Scientist: The target is a PDZ domain-containing protein from Schistosoma.

Target sequence: MKESAESQYHRARLCHLKLWPNFSGYGFSLRTDSFKHEHKVENVEPLSPSESGGLLNEDIILMVNNKTVDRLSHTDVVKVIKERSDVELLVAQPKDLAYFRKFPDVISAAIKNPIRCETSEEVIYTF

Starting antibody Fv: VH: EVQLVQSGAEVKKPGASVKVSCKASGYGSSSRETHWVRQAPGQGLEWMGRINTYSGDTNYAQKFQGRVTMTRDTSISTAYMELSRLRSDDTAVYYCARNELLYWGQGTLVTVSS VL: QSVLTQPPSVSEAPRQRVTISCSGSSSNIGSNNVHWYQQLPGKAPKLLIYYNYKRLAGVSDRFSGSKSGTSASLAISGLQSEDEADYYCAALDKSLNAWVFGGGTKLTVL

Structure prediction before any mutation:
């Protein structure tokens, strides 16, 4: 009971980002720490597809399109993210990731049942 | 940080046209849209239209349809708004804005007087 | 004249709280997010609140926004003299296919 309630506070998020015709890219930067094998989200732009899709500064990217990225270079991750007009990012905040590492039995459930977020549709101006 | 720098103040006669420029510089603006908003002396904000600076597609407020033309030059990161057949009630400060009206230029005063 | 209706002015004493209302319709506030701008004399508008209630980075938590139905509200707590400005609400209007603004509210700190 207590462990179940605490695991609800520490969940991965699956952000489905979609490009908008009036915006270049998704509106975030990627910082790679090659020693830790981590790819971190930075500089989420206000009013961007990334913000709309639930991406947060300091998010650590665990998967891109359901594939782990810890062994990919910065360049390879960027290439996969830019491959299509949408992308699914499985992410976790550093504090949640630290919790998952402390309790390995929880990590599978958190990954299998993430909080889902999605970029909203962009308003299209017409006459 | 994004900076929008507009062309300087203009004095025009009725019937003339004015073209205001808006140059974007700096980092952090990925929006492809530039909006134009004006404000007459002592009055509120009035949206005039927008241009997608990548595609060139435009949408104008109905009030300005037929008098306003918005263009861009992507090689110098500059958008333009041209208002024709000016009249005295076109006297206003003209602003450019980007990212869903997040970043604003400093404004350009256009005075239309006989 | 303005599509969104705001009171022309509001006033309140320092350290107190004030609210500024914004009334629209189903085609604007009822369907789309509300944004709030502060305009100091002689300056361009500055975005404070977007998506109804989100504060832009660097904006004091004394500012808050809310939306209900076709109306929105900006609240400013702990009023300070530097809060004296004009405040505008804005939203997309899907019927006009345009951004629409309120007429503006002049805030005076007594």
């Amino acid at each position: 009971m207590k462990e179940s309630a605490e695991s609800q506070y520490h969940r991965a998020r699956l952000c489905h980002l979609k490009l908008w015709p009036n915006f270049s890219g998704y509106g975030f930067s990627l910082r790679t720490d090659s020693f830790k094998h981590e790819h971190k989200v930075e500089n989420v732009e206000p009013l961007s597809p990334s913000e709309s899709g639930g991406l947060l500064n300091e998010d650590i990217i665990l998967m891109v399109n359901n594939k782990t990225v810890d062994r990919l270079s910065h360049t390879d991750v960027v290439k996969v993210i830019k491959e299509r007009s949408d992308v699914e990012l499985l992410v976790a905040q550093p504090k949640d990731l630290a919790y998952f590492r402390k309790f390995p039995d929880v990590i599978s459930a958190a990954i299998k049942n993430p909080i889902r977020c999605e970029t909203s549709e962009e308003v299209i101006y017409t006459f | 940080e994004v900076q929008l720098v507009q062309s300087g103040a203009e004095v025009k006669k009725p019937g003339a046209s004015v073209k205001v420029s808006c140059k974007a510089s700096g980092y952090g603006s990925s929006s492809r849209e530039t909006h134009w908003v004006r404000q007459a002396p002592g009055q509120g904000l009035e949206w005039m239209g927008r241009i997608n600076t990548y595609s060139g597609d435009t949408n104008y407020a109905q009030k300005f349809q037929g008098r306003v033309t918005m263009t861009r030059d992507t090689s110098i990161s500059t958008a333009y708004m041209e208002l024709s057949r000016l009249r005295s009630d076109d006297t206003a400060v003209y602003y450019c804005a980007r990212n869903e009206l997040l970043y604003w230029g400093q404004g350009t005063l256009v005075t239309v007087s006989s | 004249q303005s599509v969104l209706t705001q009171p022309p002015s509001v006033s309140e004493a320092p350290r107190q709280r004030v609210t500024i209302s914004c009334s629209g319709s189903s085609s604007n506030i009822g369907s789309n997010n509300v944004h709030w701008y502060q305009q100091l004399p002689g300056k361009a508008p500055k975005l404070l609140i977007y998506y109804n209630y989100k504060r832009l980075a660097g904006v004091s938590d004394r500012f808050s926004g809310s939306k209900s139905g076709t109306s929105a509200s900006l609240a400013i707590s702990g009023l300070q003299s530097e809060d004296e400005a004009d405040y505008y609400c804005a939203a997309l209007d899907k019927s006009l296919n345009a951004w629409v603004f309120g007429g503006g509210t002049k805030l005076t700190v007594l």

Colleague: Nothing here is measured; every structure and every effect on binding is a computed prediction.

Scientist: Numbering each chain sequentially, evaluate the effect of heavy-chain Ser31His on affinity for the target.

Colleague: No discernible effect is predicted. In CDR-H1, the serine only grazes target Asn22 and Phe23. Histidine rests against target Phe23 and Leu47 and hydrogen bonds to the backbone of Pro46 and Leu47. Elsewhere, a contact with target Ser52 appears, but packing against Pro46 and Phe127 is lost, so the changes may cancel. The starting sequence remains the working design.

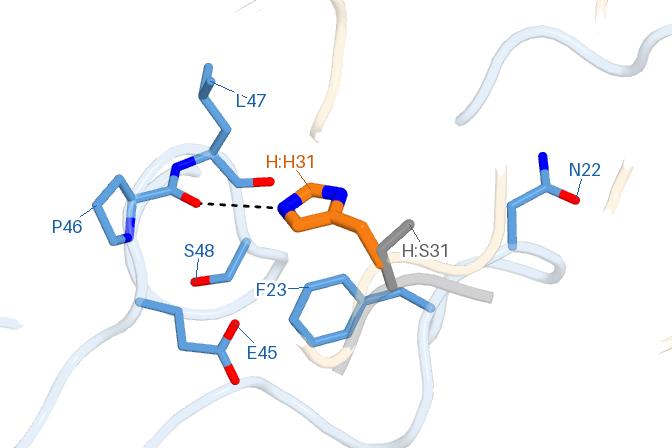
Heavy-chain Ser31His near target Asn22, Phe23, Pro46 and Leu47, with the old side chain gray, the new one orange and target residues blue. Each close-up shows one of several predicted models, with close polar atoms joined by dashes; the description keeps to bonds found in a majority of the models.

Scientist: How would you classify light-chain Lys54Arg: enhancing, neutral or detrimental?

Colleague: Neutral, by prediction. This CDR-L2 lysine hardly reaches target Glu51, whereas arginine forms a salt bridge with it. Meanwhile, heavy-chain Asn59 loses contact with target Phe127. A salt bridge often does little more than repay the cost of taking its charges out of water, which may apply here. The swap is not kept.

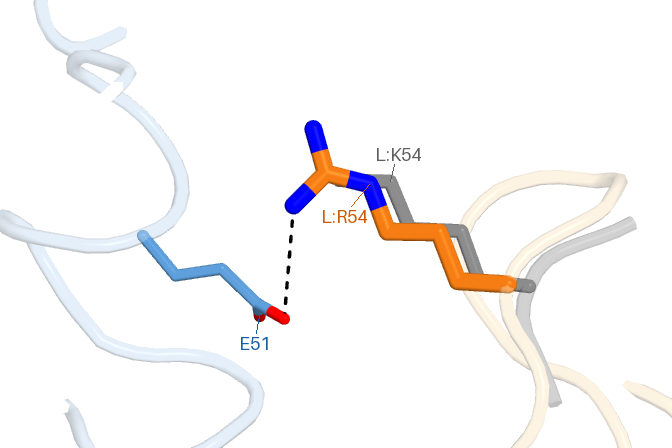
Light-chain Lys54Arg beside target Glu51.

Scientist: What's the likely effect of light-chain Tyr51Leu?

Colleague: Likely no real change in predicted binding. Either side chain at this CDR-L2 position lies against target Leu47, suggesting that leucine can supply the hydrophobic contact the ring provides. Heavy-chain Asn59 again parts from target Phe127, and the working design keeps its tyrosine.

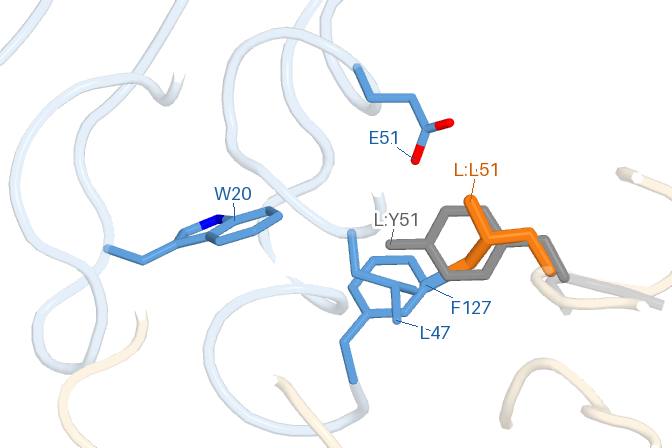
Light-chain Tyr51Leu with target Trp20, Leu47, Glu51 and Phe127.

Scientist: Does heavy-chain Glu100Asp leave the antibody binding better or worse than the working design?

Colleague: Neither; modelled binding looks about equal. The CDR-H3 glutamate skims target Asn22, Leu47 and Tyr125, while aspartate settles against Tyr125. The charge is the same and the side chain only a carbon shorter, so the difference is perhaps too small to matter. Glutamate stays.

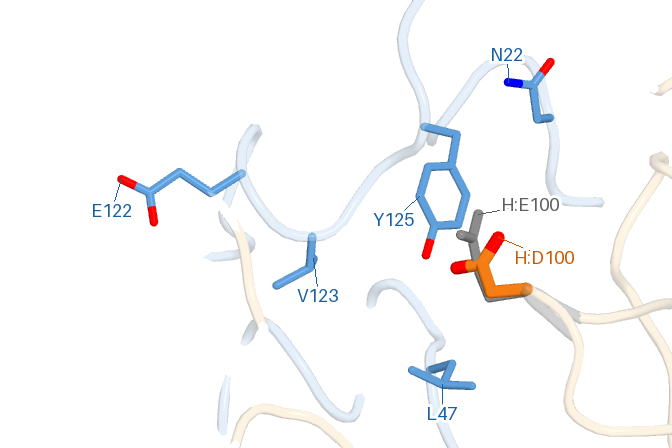
Heavy-chain Glu100Asp among target Asn22, Leu47 and Tyr125.

Scientist: Evaluate what heavy-chain Arg32Leu does to affinity.

Colleague: Predicted affinity increases. The CDR-H1 arginine lies along target Asn22, Phe23 and Ser24, with a backbone-to-backbone hydrogen bond to Asn22. Leucine preserves all that, giving up only arginine's hydrogen bond to the backbone of target Pro21. Heavy-chain Asn99 also gains a hydrogen bond to the backbone of target Pro46. My inference is that leucine covers the same loop without the cost of partly burying a flexible, charged side chain. The swap enters the working design.

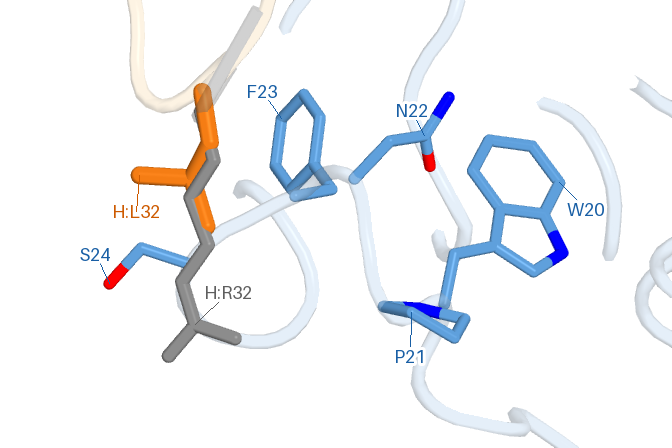
Heavy-chain Arg32Leu alongside target Pro21, Asn22, Phe23 and Ser24.

Scientist: Classify heavy-chain Ser30His/Leu102Ser with light-chain Leu56Arg: enhancing, neutral or detrimental?

Colleague: Strongly detrimental in the prediction. In the working design, heavy-chain Ser30 in CDR-H1 hydrogen bonds to target Ser24 and Glu45. Heavy-chain Leu102 in CDR-H3 covers target Pro46 and Leu47, and light-chain Leu56 in CDR-L2 meets that same proline. The variant cannot be placed reliably on the target, so its contacts are unknown. Putting polar groups against a hydrophobic patch could hurt, as could crowding the serine's site, but this trial cannot separate the causes. All three swaps are dropped.

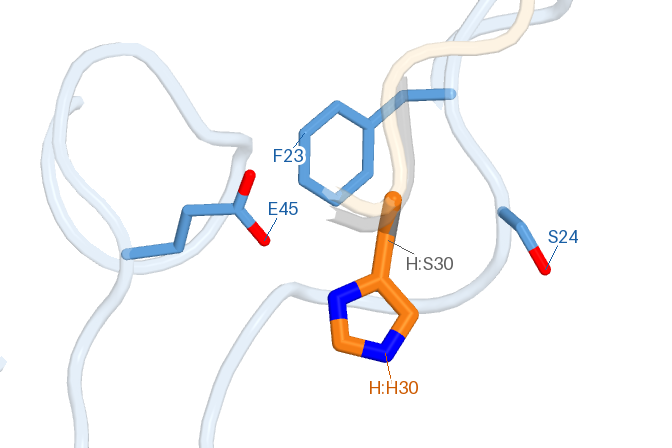
Heavy-chain Ser30His with target Phe23, Ser24 and Glu45.

Scientist: What's likely to happen with heavy-chain Glu33Leu/Thr58Leu plus light-chain Tyr50Trp?

Colleague: A large loss in binding is expected. Beforehand, heavy-chain Glu33 in CDR-H1 touches target Asn22 and Tyr125, while heavy-chain Thr58 in CDR-H2 has no consistent partner on the target. Light-chain Tyr50, a framework residue, sits against target Leu47 and hydrogen bonds to target Glu51. No trustworthy arrangement emerges for the variant. Tryptophan is bulkier than tyrosine and lacks its hydroxyl, and leucine lacks glutamate's polar tip, but these are only possible causes. The working design is unchanged.

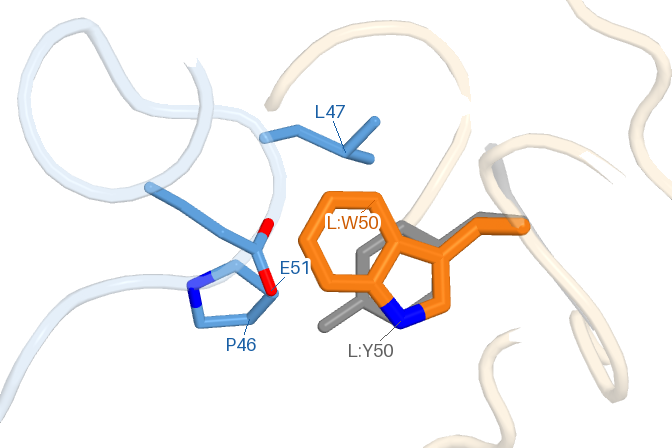
Light-chain Tyr50Trp, with the variant laid onto the earlier design's pose, near target Pro46, Leu47 and Glu51.

Scientist: Tell me whether heavy-chain Ser30Tyr/Arg50Lys with light-chain Leu92Val binds better or worse than the working design.

Colleague: Far worse, as modelled. Tyrosine keeps the serine's backbone hydrogen bond to target Ser24 and reaches Gly27, but merely leans on target Glu45 where serine hydrogen bonds to it. Heavy-chain Asn99 and Tyr103 bond to that glutamate instead. The new lysine in CDR-H2 and valine in CDR-L3 both meet target Phe127, whereas their predecessors lie by Tyr125. The interface seems to rearrange unfavorably despite the fresh contacts, though no single swap can be blamed. None is carried forward.

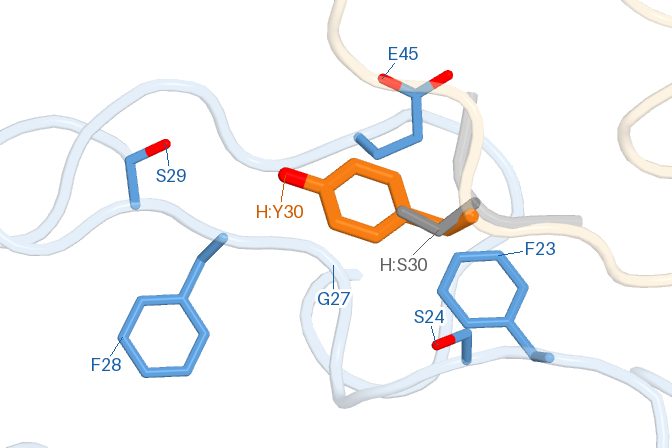
Heavy-chain Ser30Tyr near target Phe23, Ser24, Gly27 and Glu45.

Scientist: Evaluate the effect of light-chain Leu92Arg on affinity.

Colleague: Computed affinity increases. Leucine contacts only target Tyr125. Arginine stretches along target Glu122, Val123 and Phe127 and hydrogen bonds to the backbone of Thr126. Light-chain Asn32 and Asn33 now engage target Glu122 too, and heavy-chain Glu100 hydrogen bonds to target Asn22. A long, positive side chain plausibly suits this acidic C-terminal stretch, offering a stem for packing and a tip for hydrogen bonding. It joins heavy-chain Leu32 in the working design.

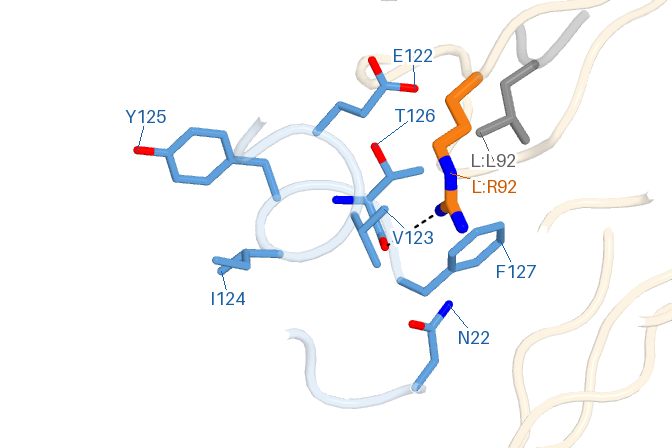
Light-chain Leu92Arg beside target Glu122, Val123, Tyr125, Thr126 and Phe127.

Scientist: Is heavy-chain Ser31His/Glu33Asp with light-chain Tyr51Phe enhancing, neutral or detrimental?

Colleague: Enhancing, according to the prediction. Histidine replaces serine's glancing contacts with packing against target Phe23 and Leu47 and a hydrogen bond to the Pro46 backbone. Aspartate holds target Asn22 just as glutamate does. Phenylalanine retains tyrosine's contacts with target Leu47 and Ser52 and adds Glu51. Light-chain Arg92 also gains a salt bridge to target Glu122, although some heavy-chain contacts with target Ser24 and Pro46 disappear.

Closer packing around target Leu47 may explain the gain. Still, the histidine alone is neutral in the starting design and the other swaps are not tried singly, so the credit belongs to the set. All three are kept.

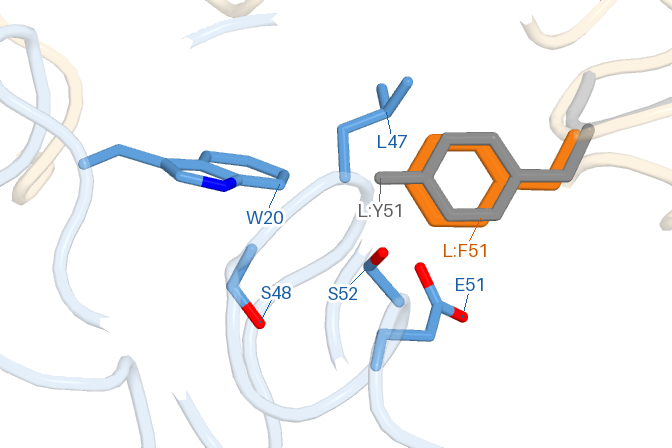
Light-chain Tyr51Phe with target Leu47, Glu51 and Ser52.

Scientist: What's the likely effect of light-chain Phe51Met?

Colleague: Likely a loss in predicted binding. The ring spans target Leu47, Glu51 and Ser52, but methionine holds only Glu51. The heavy chain also loses some packing against target Leu47 and Phe127, while picking up Tyr125. Since leucine here keeps the contact with target Leu47 and is neutral in the earlier trial, covering that residue may matter more than being aromatic. Phenylalanine stays.

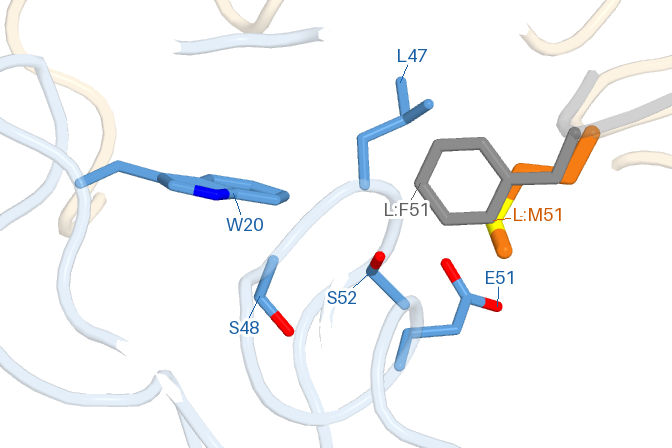
Light-chain Phe51Met with target Leu47, Glu51 and Ser52.

Scientist: With heavy-chain Ser30Gln, does the antibody hold the target more or less tightly than the working design does?

Colleague: Neither; the predictions are about level. Glutamine keeps the packing against target Phe23 and Ser24 and the backbone hydrogen bond to Ser24. It trades serine's hydrogen bonds to target Glu45 for another with Ser24, apparently an even exchange. So this position need not be tiny or bond to that glutamate. The working design retains serine.

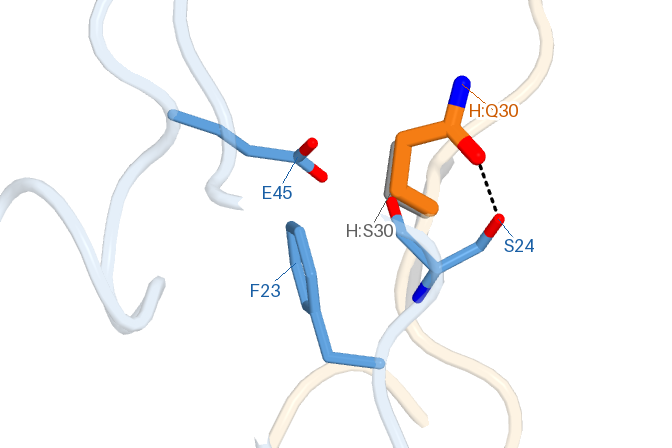
Heavy-chain Ser30Gln beside target Phe23, Ser24 and Glu45.

Scientist: Classify heavy-chain Arg50Lys on its own: enhancing, neutral or detrimental?

Colleague: It is predicted to be neutral. Both long, positive side chains rest against target Phe127 and seem interchangeable. Light-chain Arg92 moves its hydrogen bond from the backbone of target Thr126 to that of Phe127 and leaves Val123. This hints that the lysine is not the main problem in the earlier combination, though the surrounding design differs. The swap is not adopted.

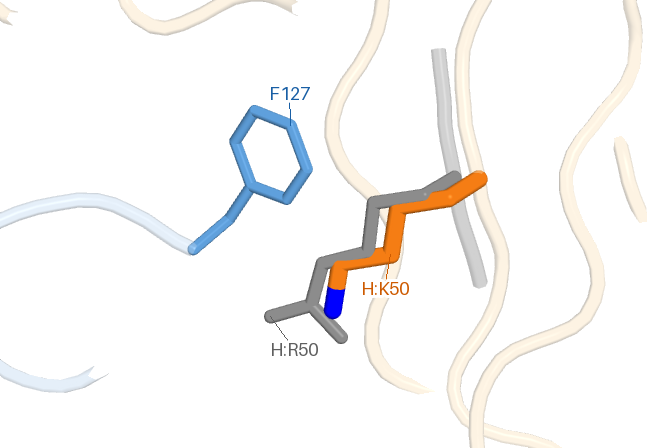
Heavy-chain Arg50Lys next to target Phe127.

Scientist: Evaluate how light-chain Arg92Pro affects affinity.

Colleague: Modelled affinity decreases. Arginine supplies the salt bridge to target Glu122, a hydrogen bond to the Thr126 backbone and packing out to Phe127. Proline scarcely brushes target Glu122. Heavy-chain His35 and Arg50 also let go of target Phe127, and light-chain Asn33 loses its backbone hydrogen bond to target Glu122. Proline lacks arginine's reach and charge, and may also distort CDR-L3. Arginine stays.

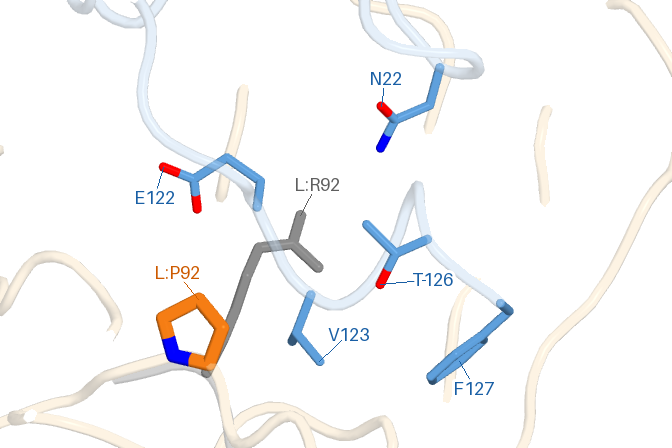
Light-chain Arg92Pro near target Glu122, Val123, Thr126 and Phe127.

Scientist: What would you expect from heavy-chain Leu32Gln with light-chain Phe51Asn/Lys54Tyr?

Colleague: Likely a large loss in predicted binding. Glutamine preserves leucine's contacts and adds a hydrogen bond to target Ser24. Asparagine, however, only skirts target Leu47 and Glu51, which phenylalanine covers, and tyrosine fails to maintain lysine's contact with target Glu51. Hydrogen bonds to the target backbone at Pro21, Thr126 and Phe127 also vanish. Lost CDR-L2 packing would fit the methionine result, but the swaps are not separated. None is kept.

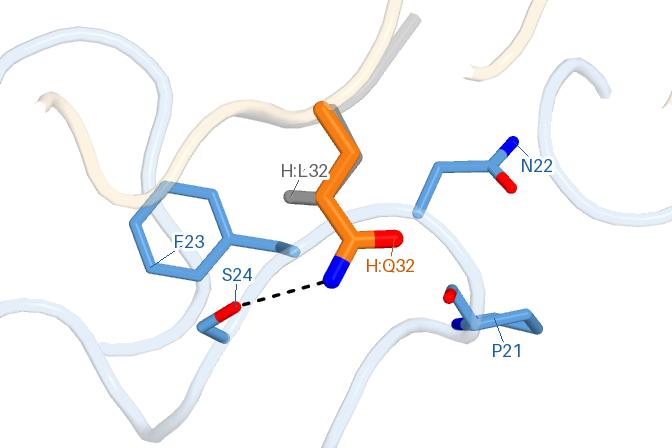
Heavy-chain Leu32Gln alongside target Pro21, Asn22, Phe23 and Ser24.

Scientist: Which design comes out best overall?

Colleague: The one carrying heavy-chain Ser31His/Arg32Leu/Glu33Asp and light-chain Tyr51Phe/Leu92Arg. It is predicted to bind far better than the start, and its interface is modelled with confidence.

Final sequence: VH: EVQLVQSGAEVKKPGASVKVSCKASGYGSSHLDTHWVRQAPGQGLEWMGRINTYSGDTNYAQKFQGRVTMTRDTSISTAYMELSRLRSDDTAVYYCARNELLYWGQGTLVTVSS VL: QSVLTQPPSVSEAPRQRVTISCSGSSSNIGSNNVHWYQQLPGKAPKLLIYFNYKRLAGVSDRFSGSKSGTSASLAISGLQSEDEADYYCAARDKSLNAWVFGGGTKLTVL

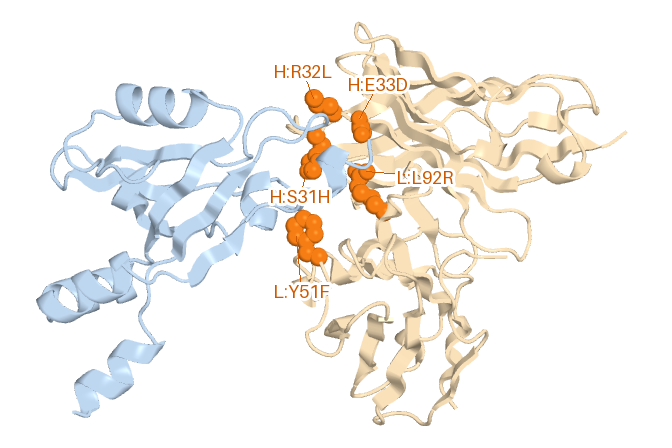
The whole final complex, with the target pale blue, the binder pale orange and side chains that differ from the start as orange spheres.

Scientist: So what does this target want from a binder?

Colleague: The predictions favor holding three regions together. Along target Pro21 to Ser24, they favor backbone hydrogen bonds from heavy-chain positions 30 and 32, with polar serine or glutamine at 30 and leucine rather than arginine at 32. Heavy-chain His31 and Asp33 fit beside them, though their benefit appears only within a combination.

Around target Leu47 and Glu51, they favor a hydrophobic side chain at light-chain 51 that reaches the leucine, as phenylalanine does, accompanied by light-chain Tyr50 and heavy-chain Leu102. Along target Glu122 to Phe127, they favor long, positive arginine at light-chain 92, while heavy-chain His35, Trp47 and Arg50 and light-chain Trp99 surround the target's terminal ring.

They argue against proline at light-chain 92 and methionine at light-chain 51. Less certainly, because these swaps come only in groups, they discourage rings at heavy-chain 30, tryptophan at light-chain 50, and polar replacements for the hydrophobic residues facing target Pro46 and Leu47. An added contact alone is no assurance of better predicted binding, since contacts elsewhere can be lost with it.